# Side-chain substitutions in a minibinder against an HxlR-type domain

A histidine stands out among the mostly aliphatic side chains of a helical site on the target, an HTH hxlR-type domain-containing protein from Bacteroidota. The binder is a helical miniprotein of 66 residues.

Target sequence: MAKLKENSTNSQNRRFFTSCDMTYAVQIIGGRWKILILSALGKEAKRYSQLKKVLPGITERMLTLQLREMEMDGIVHRTVYPEVPPRVEYTLADIGRELLPICAQLHLWGGRHRNAATVNARGTGSKPESQEAGDAIPSKPA

Starting binder sequence: SNGDSEEEDEKKAHSILSLNYQLVAITEQGDEAKARRAKKILDEAVESGSLKVMEAAMRELDRFLQ

Predicted starting complex, target first:
Amino acid sequence: MAKLKENSTNSQNRRFFTSCDMTYAVQIIGGRWKILILSALGKEAKRYSQLKKVLPGITERMLTLQLREMEMDGIVHRTVYPEVPPRVEYTLADIGRELLPICAQLHLWGGRHRNAATVNARGTGSKPESQEAGDAIPSKPA
Amino acid sequence: SNGDSEEEDEKKAHSILSLNYQLVAITEQGDEAKARRAKKILDEAVESGSLKVMEAAMRELDRFLQ
């Protein structure tokens, strides 16, 4: 099988062309920061400083880069109000808002998987197949 | 506490991420009063700046999702 050709678009965005919708979607939300920014924006408009305040550890350079990429992808709107100094606000575009429940389901799945891994680590080899016990119905819900 | 160590900042970011998506998931349940209560809990935790308060809020919002 030929290896996937990686098309580095300068150093801004390390994406490659794909006709697979799943792979495309993963590229849109990929990285650590974009799912955080999505959640921080939610349904509200926020200024740059408000976003930075709720993203501990992000540098200004990184936040600026992430917002620019999300704007280019059409999932974030940047609105400039002509005040002195100018006020800039960020919101999710409609298509970006659609990602919120999708990411929430991913979060819930992650929690379920972590809990299943914890139960398995405790060791669950409590019962092999029951042979002739008359009440062999498993009483524990999964 | 010496406050904002890099490790503590990372834990706070993870807590805020979790709280935000817990709120989205709670809101998807369609109970507006529950969602307002969850949002209040989230907002107070984030405003507190306290990792301990954020972690307690995460546990409380988990109960909303049970």

All structures here are predicted, and every verdict on binding is computed from their interfaces rather than measured.

In the starting model, the binder's first helix lies across the site. Its Asp9, Ala13 and Ile16 meet the target loop around Pro56, its Leu17 and Asn20 meet the target helix bearing Leu36 and Ser39, and its Tyr21, Val24, Ala25 and Glu28 reach the helix that carries the histidine, His107. Each trial makes substitutions in the best binder so far, called the template.

## Trial 1: Asn20 to Leu

The Asn20 to Leu variant, set against the template, is predicted to be a far weaker binder. Asn20, in the first helix, rests against target Ser39 and hydrogen bonds to it, whereas the variant cannot be placed reliably on the target. Leucine is similar in size but has no polar group, so loss of the bond is a plausible cause. Asn20 stays.

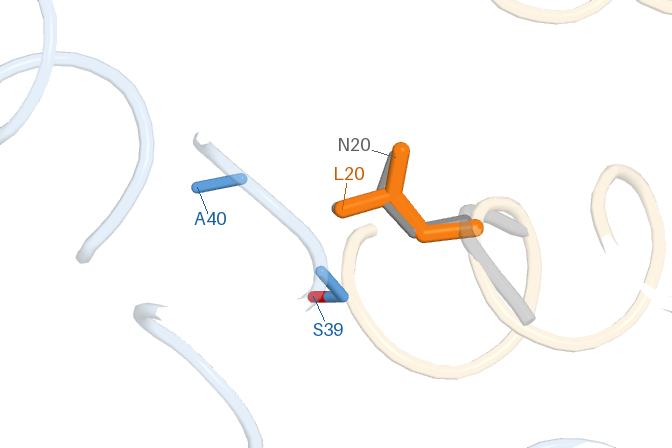
Asn20 to Leu, laid onto the template's pose, with the old side chain in gray, the new one in orange and target Ser39 and Ala40 in blue. In every panel, a dashed line is a polar contact in that particular model; the description keeps to bonds found in a majority of the models.

## Trial 2: Asp9 to Leu

Asp9 to Leu is likely neutral for binding, relative to the template. Near the start of the first helix, aspartate lies against target Pro56, and leucine touches both Pro56 and Gly57. The extra nonpolar contact seems worth little at this edge of the interface, and the template is unchanged.

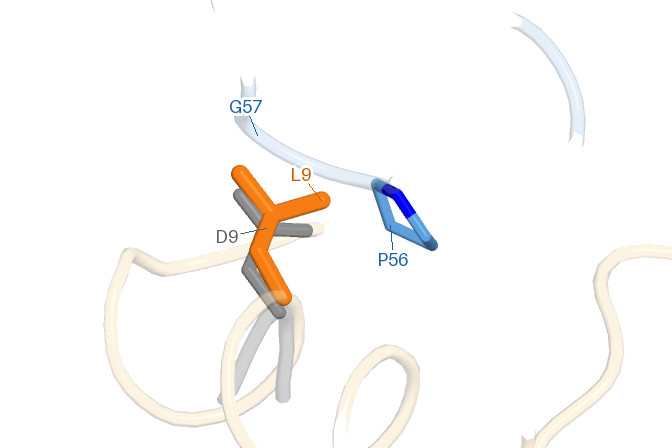
Asp9 to Leu beside target Pro56 and Gly57, with the template laid onto the variant's pose.

## Trial 3: Val24 to Met

Relative to the template, Val24 to Met is expected to bind far worse. Valine, late in the first helix, fits against target Leu100 and Ala104; with methionine, no dependable bound arrangement emerges. Both residues are hydrophobic, which suggests that the longer chain is the wrong shape for this spot. Valine is retained.

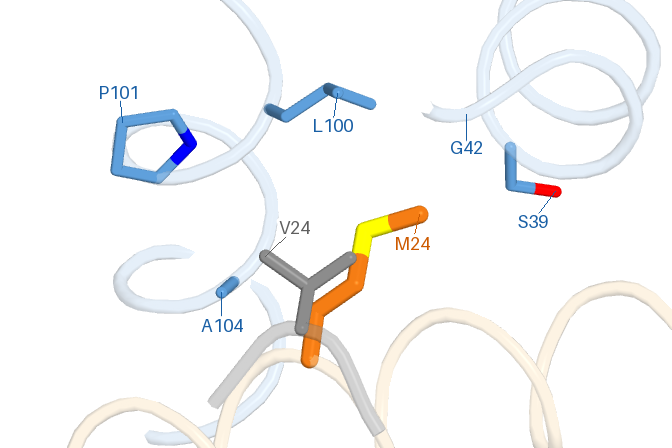
Val24 to Met among target residues including Leu100, Pro101 and Ala104.

## Trial 4: Lys12 to Met, Ser18 to His and Asn20 to His

The variant combining Lys12 to Met, Ser18 to His and Asn20 to His is modelled as a much weaker binder than the template. All three lie in the first helix. Lys12 only grazes target Pro56, and Ser18 target His107, while Asn20 holds the bond to target Ser39. That makes position 20 the natural suspect, but the variant's placement is uncertain and the effects cannot be separated. None is kept.

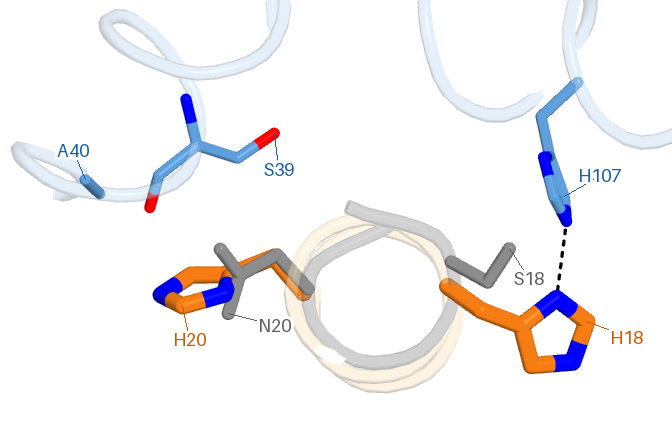
Asn20 to His and Ser18 to His, with target Ser39, Ala40 and His107.

## Trial 5: Val46 to Thr

Val46 to Thr is predicted to be neutral for binding. This second-helix position brushes target Val54 both before and after. Threonine keeps valine's branched shape while exchanging a methyl for a hydroxyl, a difference that so marginal a contact probably does not register. The template keeps valine.

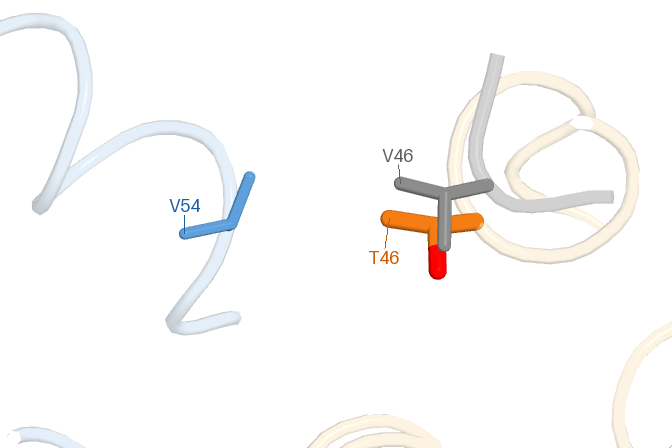
Val46 to Thr near target Val54.

## Trial 6: Glu10 to Trp, Asn20 to His and Leu65 to Ile

With Glu10 to Trp, Asn20 to His and Leu65 to Ile, the design is expected to bind worse than the template. Glu10 in the first helix and Leu65 in the third make only glancing contact, with target Arg32 and Leu108 respectively. The variant has no trustworthy pose from which to read new contacts. Replacing the amide that bonds to target Ser39 may again be responsible, though that change is not isolated. The template stands.

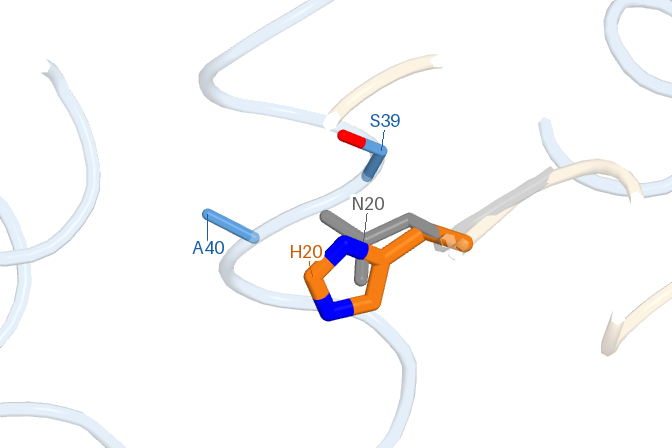
Asn20 to His beside target Ser39 and Ala40.

## Trial 7: Ala13 to Met, Leu17 to Ala and Tyr21 to Phe

The variant carrying Ala13 to Met, Leu17 to Ala and Tyr21 to Phe is predicted to be a far stronger binder than the template. Where Ala13 reaches only target Pro56, methionine spreads over Trp33, Leu36, Leu55, Pro56 and Gly57, a largely hydrophobic patch between helix and loop that suits a flexible, nonpolar chain. One turn along, Ala17 gives up leucine's packing against target Leu36 and merely skims Leu36 and Ser39. Phe21 remains between the two target helices but loses tyrosine's hydrogen bond to the backbone of Ile35.

Elsewhere, binder Glu10 gains a salt bridge to target Arg32, and binder His14 settles against target Leu36. Moving bulk from position 17 to position 13 may let the helix seat more closely, although this trial cannot assign credit to any one substitution. The variant becomes the template.

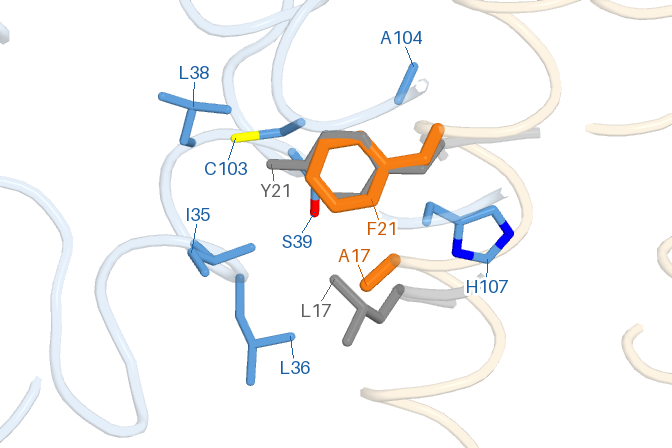
Tyr21 to Phe and Leu17 to Ala, with target residues including Ile35, Leu36, Ser39 and His107.

## Trial 8: Phe21 to Tyr

Phe21 to Tyr is computed to be beneficial for binding, relative to the template. The ring keeps its contacts with target Ile35, Ser39, Cys103, Ala104 and His107, though not Leu38, and the restored hydroxyl bonds to the Ile35 backbone. That bond is the likely source of the gain, and Tyr21 is carried forward. The template now differs from the start only by Met13 and Ala17, so its advantage belongs to that pair.

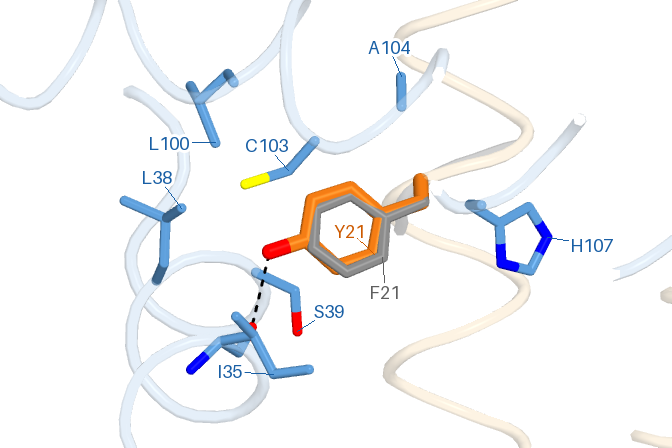
Phe21 to Tyr among target residues including Ile35, Ser39, Cys103 and His107.

## Trial 9: Gln22 to Ser

Relative to the template, Gln22 to Ser is predicted to bind better. Glutamine, next to the tyrosine in the first helix, scarcely meets target His107, whereas serine forms a hydrogen bond with it. A short side chain has little freedom to lose on binding, which may make this bond inexpensive. Ser22 joins the template.

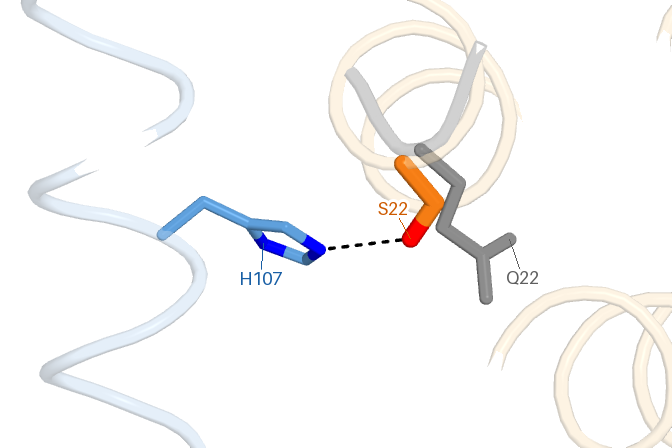
Gln22 to Ser beside target His107.

## Trial 10: Asp9 to Pro

The Asp9 to Pro variant is modelled as roughly equivalent to the template. Either residue lies against target Pro56. Proline often disrupts helices, but it may be tolerated here because the position is early in the helix and peripheral to the site. Aspartate remains.

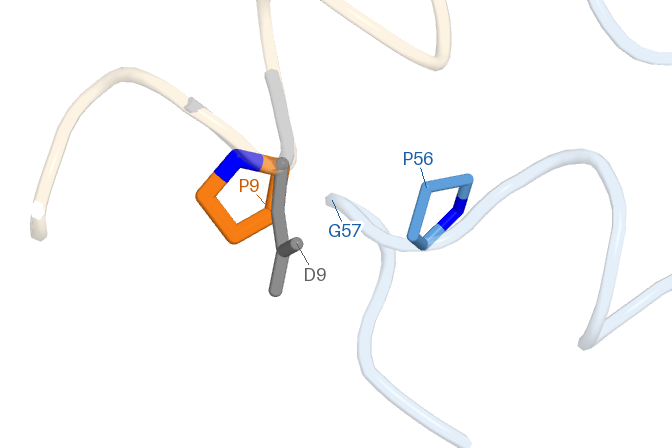
Asp9 to Pro next to target Pro56 and Gly57.

## Trial 11: Ala17 to Leu, Asn20 to Ser and Tyr21 to Asn

Together, Ala17 to Leu, Asn20 to Ser and Tyr21 to Asn are predicted to be highly detrimental to binding. In the template, Asn20 and Tyr21 bond to the target backbone at Ser39 and Ile35, with Ala17 lying lightly alongside. The variant finds no convincing position on the target. Shortening both bonding residues and removing the aromatic ring probably undermines the centre of the interface, but each substitution's share is unknown. All are dropped.

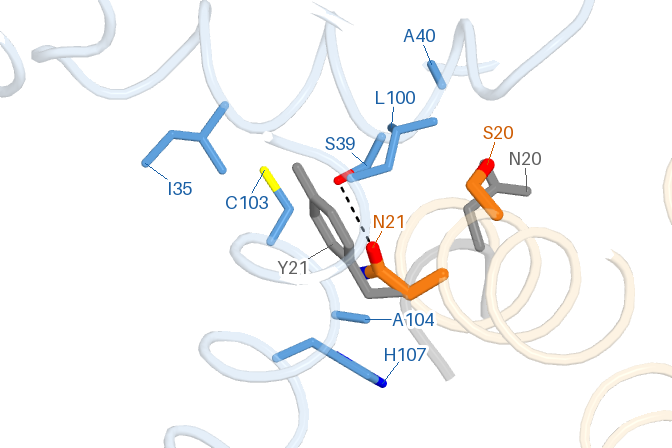
Tyr21 to Asn and Asn20 to Ser, with target residues including Ile35, Ser39 and His107.

## Trial 12: Ala17 to Gln

Ala17 to Gln is expected to bind much worse than the template. Alanine hardly touches target Leu36 and Ser39, while glutamine presses against Leu36 and bonds to its backbone. These added contacts do not explain the loss. One possibility is that confining a long polar side chain beside a leucine costs more than the bond repays. Ala17 is retained.

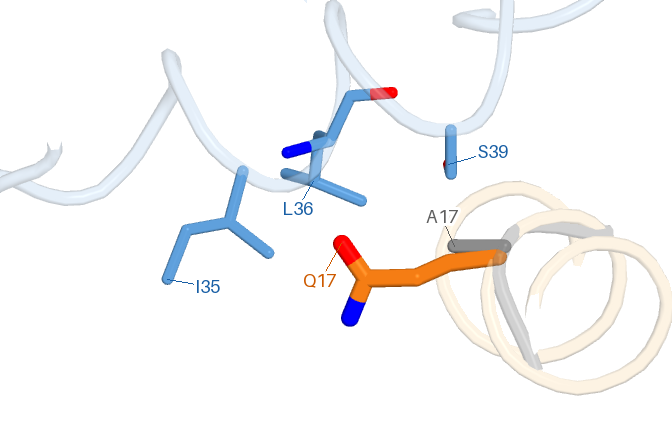
Ala17 to Gln opposite target Ile35, Leu36 and Ser39.

## Trial 13: Ser22 to Asn

The Ser22 to Asn variant, set against the template, is computed to be a far weaker binder. Both side chains hydrogen bond to target His107, so the contacts leave the difference unexplained. The presence of a bond says little about its geometry or the cost of shedding water to form it. Serine stays.

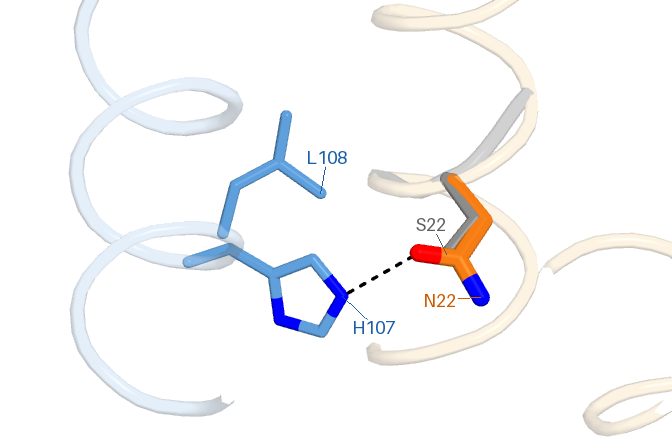
Ser22 to Asn near target His107 and Leu108, with the template laid onto the variant's pose.

## Trial 14: Asp9 to Ala, Tyr21 to Glu and Glu28 to Arg

The combination of Asp9 to Ala, Tyr21 to Glu and Glu28 to Arg is predicted to harm binding severely. Asp9 and Glu28 lie toward opposite ends of the first helix, against target Pro56 and Pro101, and the variant yields no reliable complex. Since position 9 tolerates other residues, a likelier cause is the carboxylate replacing the ring in a mostly nonpolar groove, though the charge reversal at 28 may contribute. The template is unchanged.

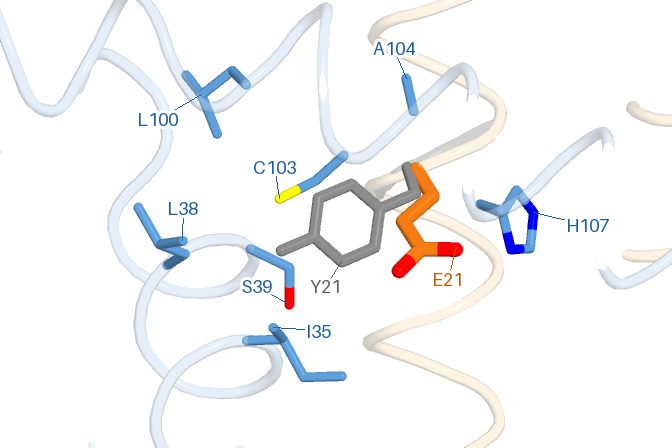
Tyr21 to Glu, laid onto the template's pose, with target residues including Ile35, Cys103 and His107.

## Trial 15: Tyr21 to His, Ala25 to Arg and Thr27 to Arg

Relative to the template, a design with Tyr21 to His, Ala25 to Arg and Thr27 to Arg is expected to bind far worse. Its pose is too uncertain to interpret. Histidine probably cannot reach the target Ile35 backbone as tyrosine does, and arginine brings bulk and charge to where Ala25 meets target Leu108. Thr27, also in the first helix, has no consistent target contact to lose. None is adopted.

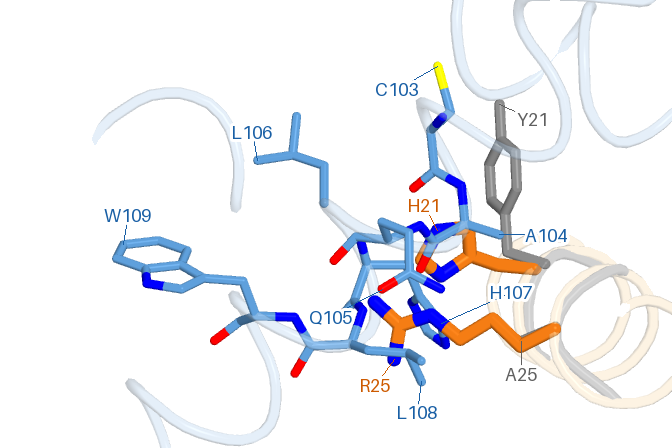
Tyr21 to His and Ala25 to Arg, laid onto the template's pose, along target Cys103 to Trp109.

## Trial 16: Ser22 to Arg

The Ser22 to Arg variant is predicted to be a much weaker binder than the template. Arginine still bonds to target His107, but binder Ala25 loses its contact with target Leu108. The long side chain may satisfy the histidine at the expense of packing one turn away. Ser22 is kept.

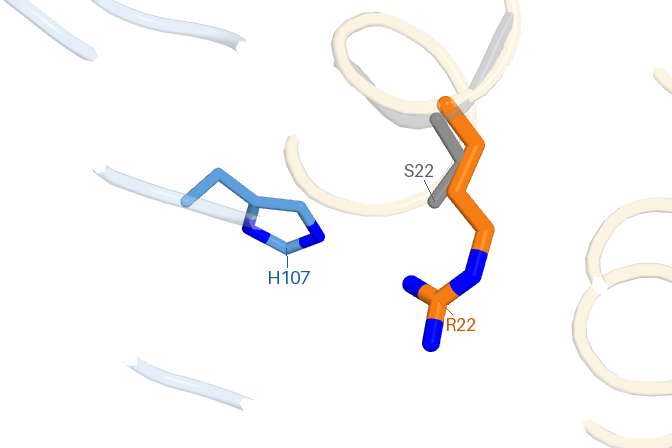
Ser22 to Arg beside target His107.

## Trial 17: Val24 to Glu, Ala25 to Ser and Leu65 to Arg

Val24 to Glu, Ala25 to Ser and Leu65 to Arg are together modelled as strongly detrimental to binding. Glu24 keeps valine's contacts with target Leu100 and Ala104 and adds a salt bridge to target Lys43. Arg65 lies against target Leu108, as Leu65 does in the current template. However, Ser25 only grazes target Ala104 and Leu108, and binder Tyr21 no longer packs against target Ile35. The salt bridge apparently cannot offset placing polar groups on a hydrophobic surface. The template stands.

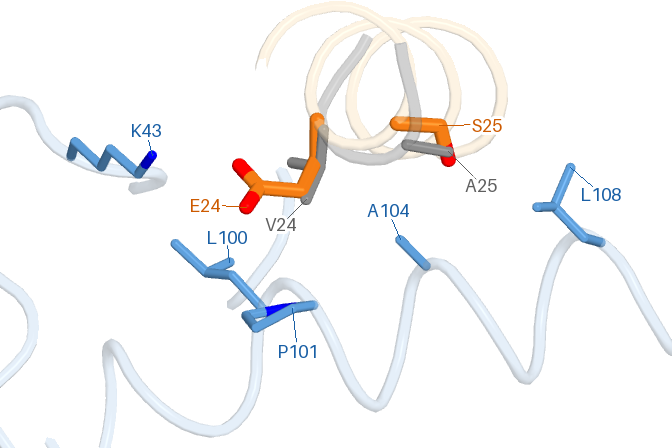
Val24 to Glu and Ala25 to Ser, with target residues including Lys43, Leu100, Ala104 and Leu108.

## Trial 18: Asp9 to Tyr, Tyr21 to Met and Ala25 to Ile

With Asp9 to Tyr, Tyr21 to Met and Ala25 to Ile, the design is expected to bind far worse than the template. Tyr9 adds contact with target Gly57 and Ile25 with target Ala104, but Met21 loses both the bond and the packing at target Ile35. Binder Met13 also parts from target Gly57 and binder Glu28 from target Pro101, and the bond from Ser22 to target His107 disappears. Such scattered losses suggest that the whole helix shifts. The substitutions are not kept.

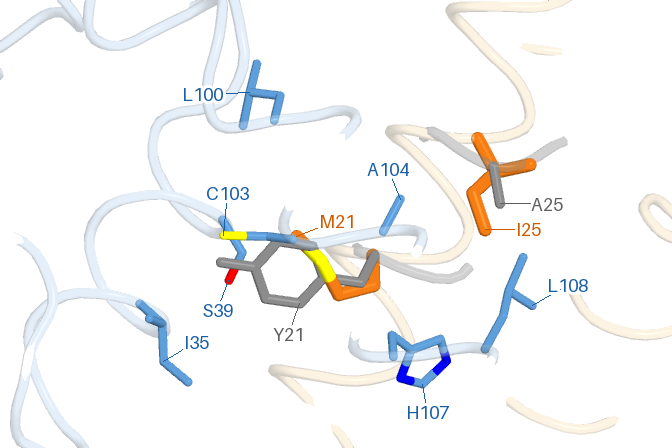
Tyr21 to Met and Ala25 to Ile, with target residues including Ile35, Ala104, His107 and Leu108.

## What the target wants from a binder

The best design is that of trial 9, which carries Ala13 to Met, Leu17 to Ala and Gln22 to Ser and is predicted to bind far better than the start, with a confidently modelled interface.

Final binder sequence: SNGDSEEEDEKKMHSIASLNYSLVAITEQGDEAKARRAKKILDEAVESGSLKVMEAAMRELDRFLQ

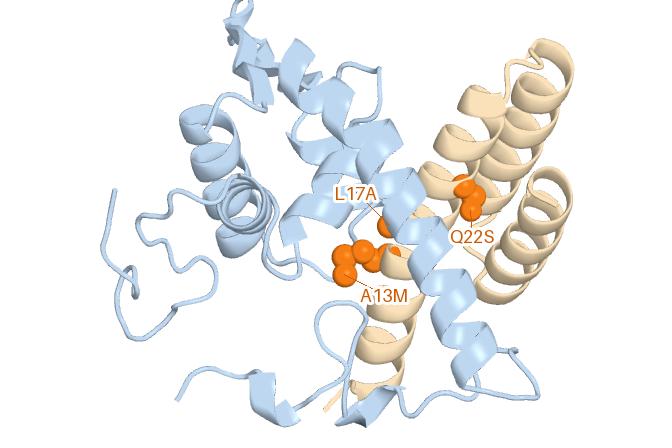
The final complex, with the target in pale blue, the binder in pale orange and the side chains that differ from the start as orange spheres.

The predictions favor a helix anchored at its centre by Tyr21, whose ring lies between two target helices and whose hydroxyl bonds to the Ile35 backbone, and by Asn20, which bonds to target Ser39. Toward the target loop, they favor the pairing of a long hydrophobic Met13, reaching target Trp33 and Leu55, with a small Ala17. Toward the other end, they favor serine at 22 for target His107 and a compact valine at 24 for target Leu100 and Ala104. Alanine at 25 appears to suit target Leu108, although it is never varied alone.

Binder positions 9 and 46 tolerate the replacements tried, without benefit. The predictions disfavor replacing Asn20 or Tyr21, lengthening Val24, and placing glutamine at 17 or asparagine or arginine at 22. At this site, an added hydrogen bond or salt bridge does not by itself improve predicted binding, and the fit of the side chain that carries it appears to matter more.